Engineer: The target is a phage ABA sandwich domain-containing protein from Desulfovibrionaceae: MPDAKIEKVEKQLQQVFGDEMPANPTKDISAALQLAECLEAKGFSFAMKDCCPKSLDDSLWRAVFSKDETKFMAEDAQSAVAICVAAVDALSSE

The starting binder is a nanobody, numbered sequentially along its chain: DVQLVESGGGLVQPGGSLRLSCAASESISSIKFLAWYRQGPGEQRELVAVILSDGFADYADSVKGRFTISRDNAKNMVYLLMSNLRPEDTAVYYCNRLARGPWGQGTQVTVSS

In silico complex, binder last:
């Protein structure tokens, strides 16, 4: 069940974006960043942080969408996944 | 709008290296998303590398470990250092804000023996 998180996120993204969903947003950083641009157009602020900047072997990324005083964040070893999870959370809260 | 002008392309042998440059007409320090794209013969333009204002960078799978994107905000420059080049890297390379027009003329990279 290693892909259960990915499958859930992609299903949620499909429900939100429908035909406008970019291909493979959890694997393709360009697609993930297109989602981030969509959220910025809706008034969110987007930020990324490298949580393991001194590690050669470990990778952890934090994606954050903020609107007003509410923040939606997710962390993942893959930057595209972190963006997608945070994006789904931000859009679903509405 | 920021004008972005690509340069540094050329003919190189397989296994070679090139550094592409992108000169911006205005300060890039406030530009959040900067990227290199490429378009091979008869292909769609594809993202090669992206760099954010906070230093986050990522790459297409086909170039990971071989290409490095960087930005120099003081010089208003974006760079793409390409190493271990392969014939399939042959394309016109473009610098742009993430997927935004207008596109410049690009710079041709040709990898051929």

How does it sit?

Analyst: It has no reliable placement on the target. Nothing here is measured: all structures and binding effects are a model's predictions.

Engineer: Could F56Y, in CDR2, weaken the interaction?

Analyst: Yes, it is predicted to. The mutation adds a hydroxyl to the ring, but neither version docks convincingly, so contacts cannot say why.

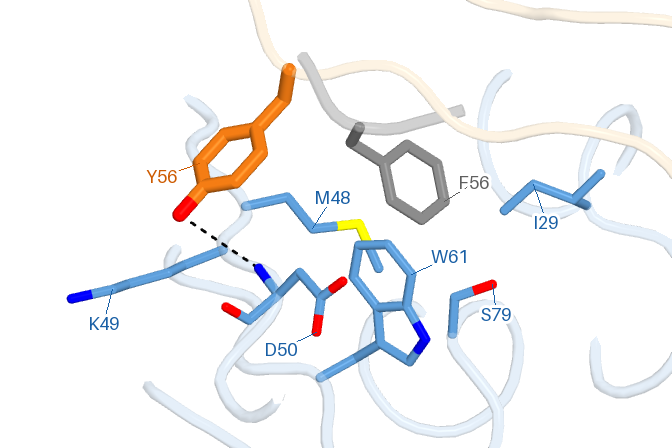
F56Y with target Met48, Lys49 and Trp61, showing the old side chain in gray, the new in orange and target residues in blue. The close-ups each come from a single predicted structure, whose polar contacts are dashed; the text follows the consensus of the predictions, so the two can differ.

Engineer: True or false: L98D, in CDR3, would favor binding.

Analyst: False; it is expected to disfavor binding. An acid replaces a hydrophobic side chain, and the placement remains too uncertain to interpret.

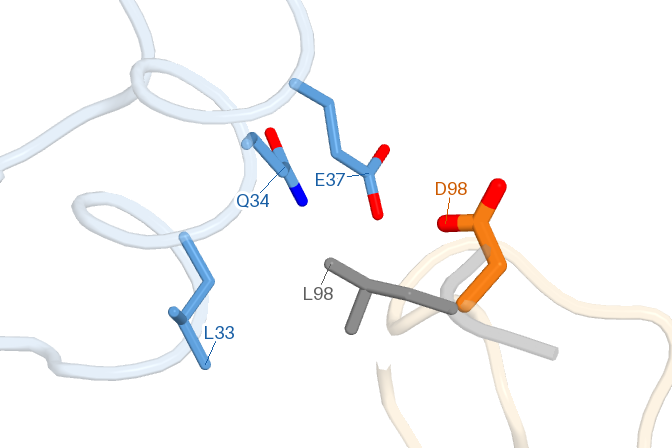
L98D with target Leu33, Gln34 and Glu37.

Engineer: Is the L52F variant a stronger binder?

Analyst: No, it is modelled as weaker. This bulkier CDR2 residue also leaves the pose unresolved, so the starting design remains the current lead.

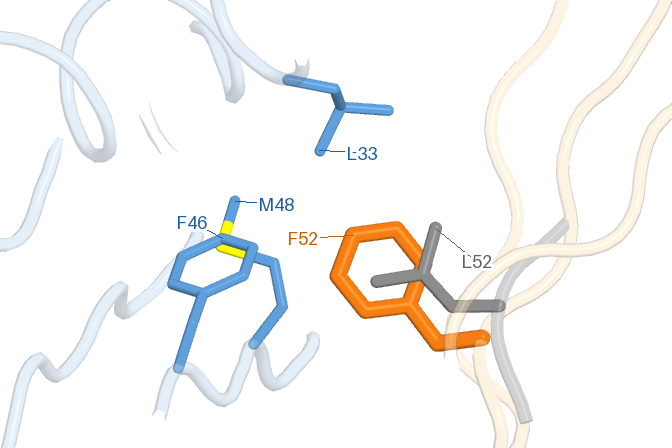
L52F with target Leu33, Phe46 and Met48.

Engineer: What does D58Y do to the strength of the complex?

Analyst: It strengthens it greatly, by prediction, and becomes the current lead. With Asp58 in CDR2 there was no definite pose. Now there is one, with Tyr58 resting against target Ile29 and Trp61 and hydrogen-bonding to target Ser79. That hydrophobic patch probably suits a ring much better than a charge, which is costly to bury.

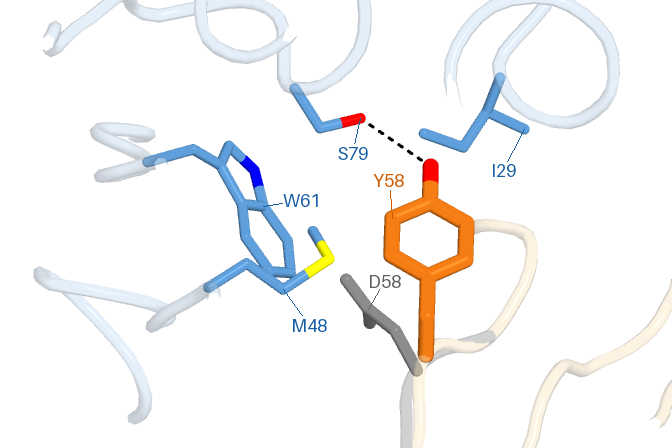
D58Y with target Ile29, Trp61 and Ser79, the old binder superimposed on the new pose.

Engineer: Should K32Y go into affinity maturation?

Analyst: Not by itself; it is predicted to undermine binding. Lys32, in CDR1, forms a salt bridge with target Glu40 and a hydrogen bond to the backbone of target Phe46. Tyrosine still touches Glu40 but makes neither bond, which may be the cost.

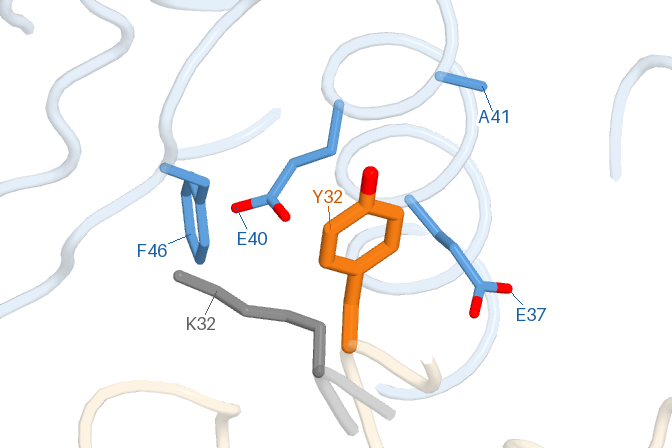
K32Y with target Glu40 and Phe46.

Engineer: Could V50K weaken the interaction?

Analyst: Yes, severely, in the model. Val50, in CDR2, sits against target Leu33, and with lysine the complex loses its defined pose. A long, charged side chain presumably fits poorly in that nonpolar contact.

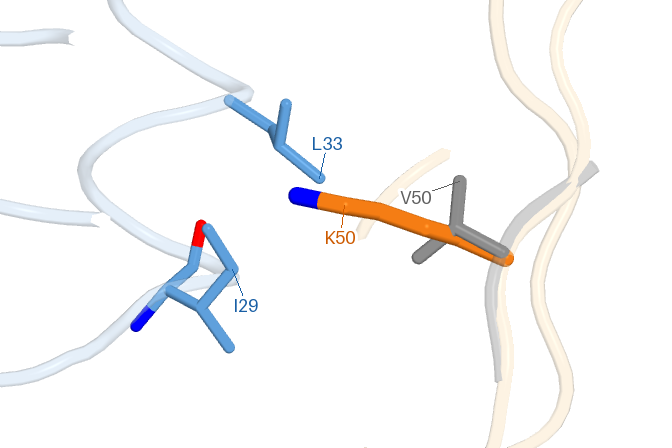
V50K with target Ile29 and Leu33, the variant superimposed on the earlier pose.

Engineer: True or false: F33H/Y58E would favor binding over the current lead.

Analyst: False; the pair is computed to disfavor it, and the pose changes. Phe33, in CDR1, lay against target Leu33, Ala36, Glu37 and Phe46. His33 instead occupies Tyr58's former site at target Ile29, Trp61 and Ser79. Glu58 hydrogen-bonds to target Ser30 and the Ile29 and Ser30 backbone, but lies near the like-charged target Asp28. The two mutations' effects cannot be separated.

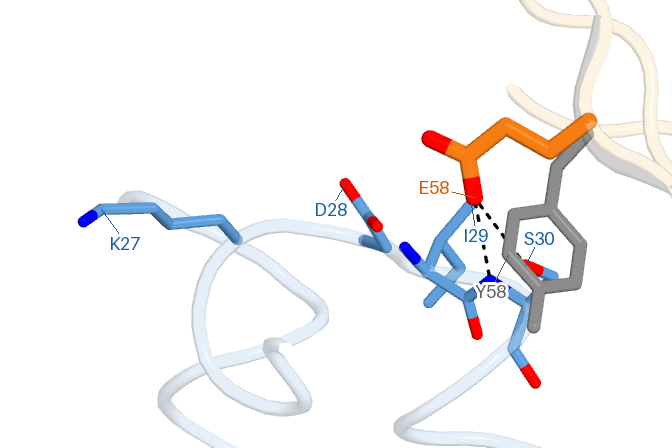
Y58E with target Asp28, Ile29 and Ser30, the old binder superimposed on the new pose.

Engineer: Is the F33Y variant a stronger binder?

Analyst: No, it is predicted to be about equivalent, and isn't kept. Tyrosine leaves target Leu33, Ala36 and Phe46, stays against Glu37 and hydrogen-bonds to Glu40. Binder Arg100 also gains packing with target Glu37. These gains may offset the lost hydrophobic contact.

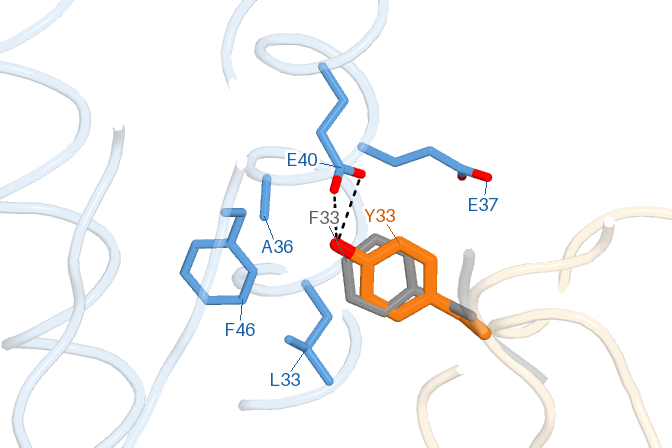
F33Y with target Leu33, Glu37, Glu40 and Phe46.

Engineer: What does F33W do to the complex?

Analyst: It weakens it sharply in the prediction. Tryptophan keeps phenylalanine's partners and adds a hydrogen bond to target Glu40. Elsewhere, though, binder Tyr37 and Leu98 lose hydrogen bonds to target Ser30 and Gln34, and binder Phe56 leaves target Lys49. The larger ring may push the rest of the interface out of place.

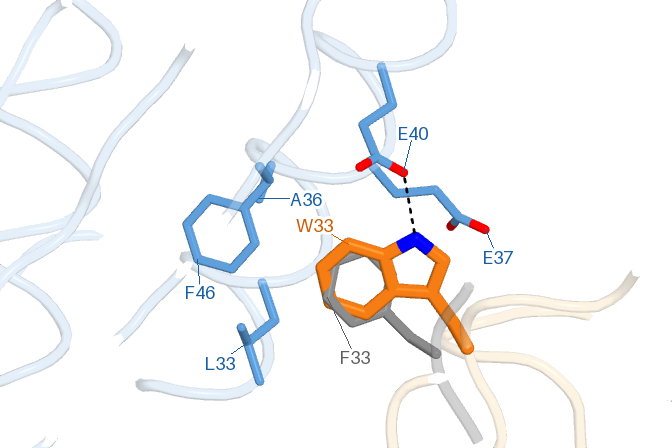
F33W with target Leu33, Glu37, Glu40 and Phe46.

Engineer: Should F56G/R97K go into affinity maturation?

Analyst: It's optional, as predicted binding hardly changes, and the current lead stays. Phe56 covered target Met48, Lys49 and Trp61, while glycine only grazes Met48. In CDR3, Lys97 loses arginine's salt bridge with target Glu37. Several hydrogen bonds go too, but binder Lys64 gains contacts with target Cys52, Pro53 and Ser55, perhaps compensating.

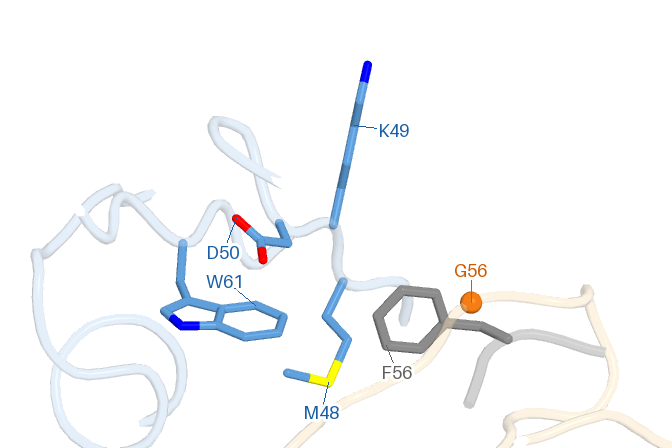
F56G with target Met48, Lys49 and Trp61.

Engineer: Could K32L weaken the interaction?

Analyst: Yes, the model suggests so. Like tyrosine, leucine touches target Glu40 without replacing lysine's salt bridge or hydrogen bond. Binder Lys64 also loses its salt bridge with target Asp50.

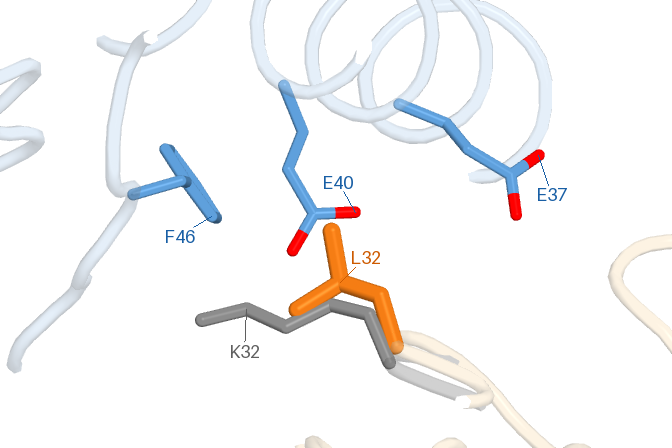
K32L with target Glu40 and Phe46.

Engineer: True or false: F33S would favor binding.

Analyst: False; it is predicted to disfavor it strongly. Serine hydrogen-bonds to target Glu37 but gives up all the ring's packing, and binder Lys32, Tyr58 and Arg100 each lose a hydrogen bond. The ring may help hold the wider interface in position.

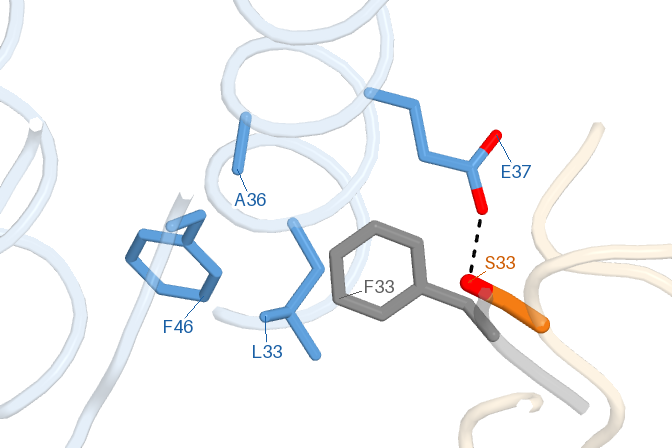
F33S with target Leu33, Ala36, Glu37 and Phe46.

Engineer: Is the R100G variant a stronger binder?

Analyst: No, it is expected to be weaker. Arg100, in CDR3, lies along target Gln34, hydrogen-bonds to its backbone and pairs with target Glu37. Glycine makes no lasting contact, and binder Tyr37 loses its bond to target Ser30. Arginine's reach and charge seem to suit this acidic helix.

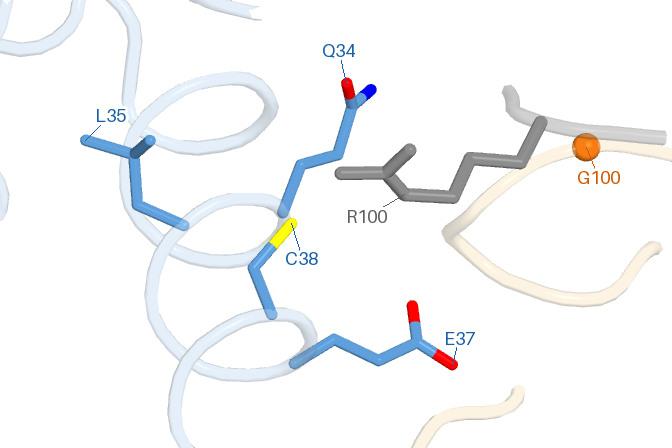
R100G with target Gln34 and Glu37.

Engineer: What does L98A do to the complex?

Analyst: It weakens it, by prediction. Alanine retains the backbone hydrogen bond to target Gln34 but loses leucine's packing against target Leu33 and Gln34. A methyl group is probably too small to reach them.

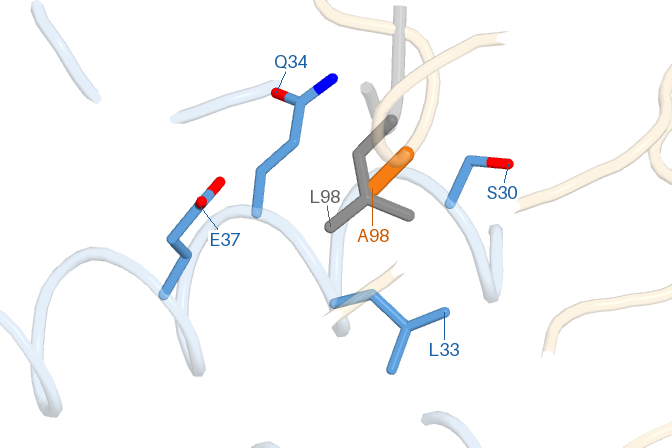
L98A with target Leu33 and Gln34.

Engineer: Should F33N go into affinity maturation?

Analyst: No; predicted binding falls steeply. Like serine, asparagine trades the ring's packing for a hydrogen bond to target Glu37, and binder Tyr58 loses its bond to target Ser79. A small polar group appears a poor substitute for an aromatic face here.

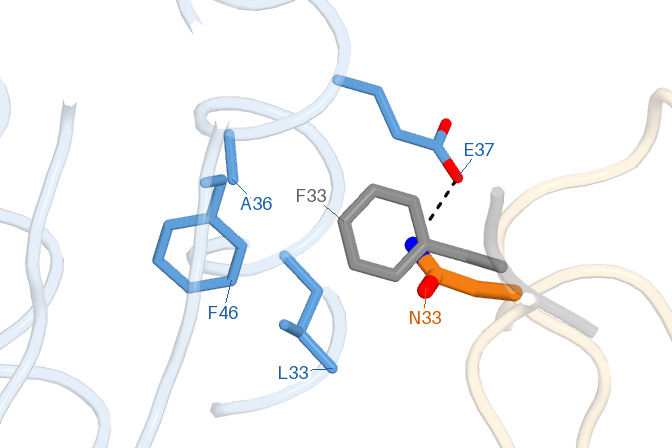
F33N with target Leu33, Ala36, Glu37 and Phe46.

Engineer: Could K32Y/L98V weaken the interaction?

Analyst: Unlikely; the pair is predicted to strengthen it and becomes the current lead. Tyr32 gives up lysine's bonds but now lies against target Glu37, Glu40 and Ala41. Val98 preserves leucine's contacts with target Leu33 and Gln34. Binder Phe33 and Ser53 gain contact with target Glu40, and binder Leu52 with target Met48. Since K32Y alone fared worse, the shorter valine may let the loops settle differently, though L98V has no variant of its own.

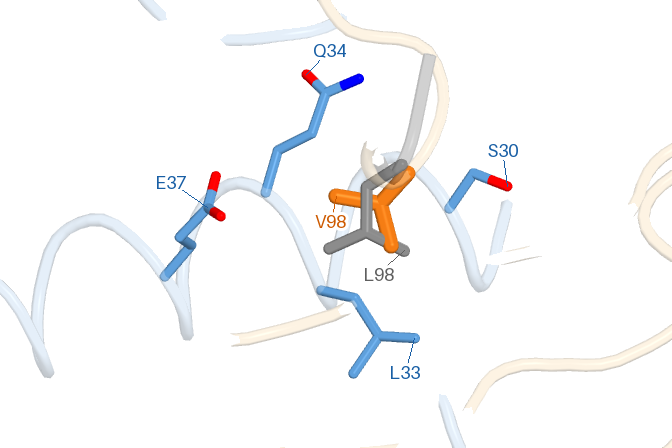
L98V with target Leu33 and Gln34.

Engineer: True or false: A99G would favor binding over the current lead.

Analyst: True, in the model, so it is carried forward. Ala99, in CDR3, only brushed target Gln34. Glycine brushes target Ser30 as well, while binder Arg100 loses its packing on Gln34. These contacts don't explain the gain; extra backbone freedom is one possibility.

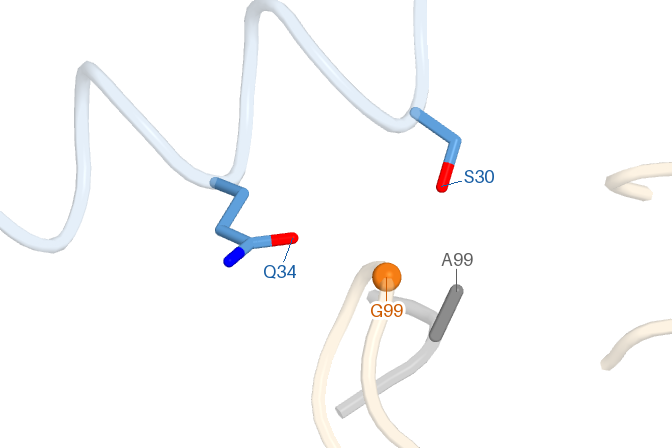
A99G with target Ser30 and Gln34.

Engineer: Is the S53L variant a stronger binder?

Analyst: No, it is computed to be much weaker. Ser53, in CDR2, hydrogen-bonds to target Glu40. Leucine cannot, and finds no stable contact, while binder Leu52 comes away from target Met48. A small hydroxyl likely suits the carboxylate better than a bulky hydrocarbon.

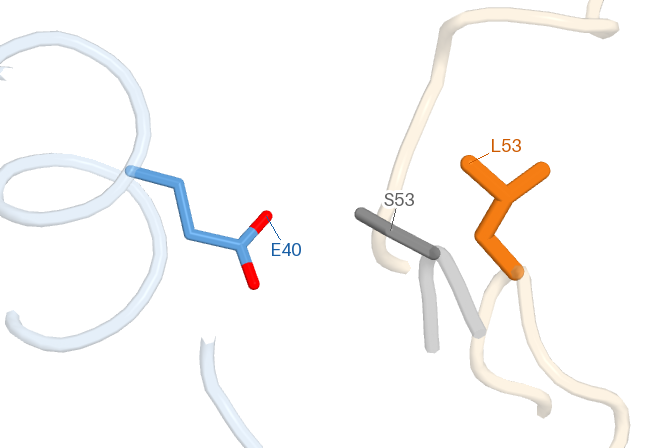
S53L with target Glu40.

Engineer: What does I31S do to the complex?

Analyst: It strengthens it in the prediction and joins the current lead. Ile31, in CDR1, only skimmed target Glu37, and serine skims both Glu37 and Glu40. Binder Arg97 gains packing with target Glu37. A small polar residue may be more comfortable beside these acids, but the direct contacts are too faint to settle that.

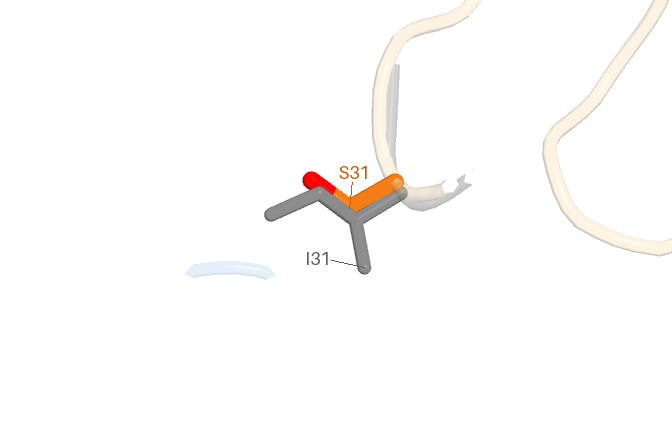
Close-up of I31S, with no target residue near enough to be drawn.

Engineer: Which design comes out best overall?

Analyst: The one carrying I31S/K32Y/D58Y/L98V/A99G: DVQLVESGGGLVQPGGSLRLSCAASESISSSYFLAWYRQGPGEQRELVAVILSDGFAYYADSVKGRFTISRDNAKNMVYLLMSNLRPEDTAVYYCNRVGRGPWGQGTQVTVSS

It is predicted to bind far better than the starting design, with a well-defined interface.

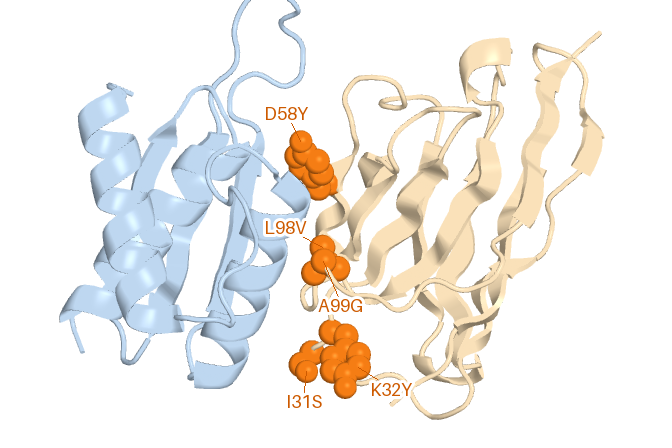
The final complex, with the target pale blue, the binder pale orange and side chains that differ from the start as orange spheres.

Engineer: So what does this target want from a binder?

Analyst: The predictions favor hydrophobic cover for its nonpolar residues. Binder Tyr58 meets target Ile29, Met48 and Trp61, and binder Phe33 spans target Leu33 to Phe46, where tyrosine is also tolerated. Binder Val50 and Val98 both contact target Leu33, while binder Leu52 and Phe56 contact target Met48.

They also favor polar partners around that core: binder Arg97 and Arg100 for target Glu37, Ser53 for target Glu40, and the framework's Lys64 and Tyr37 for target Asp50 and Ser30. Small residues do well at binder positions 31 and 99, and Tyr32 is favored only alongside Val98.

On the binder, they argue against tryptophan or small polar residues at 33, lysine at 50, an acid at 58, leucine at 53, alanine or aspartate at 98, and removing Arg100's side chain.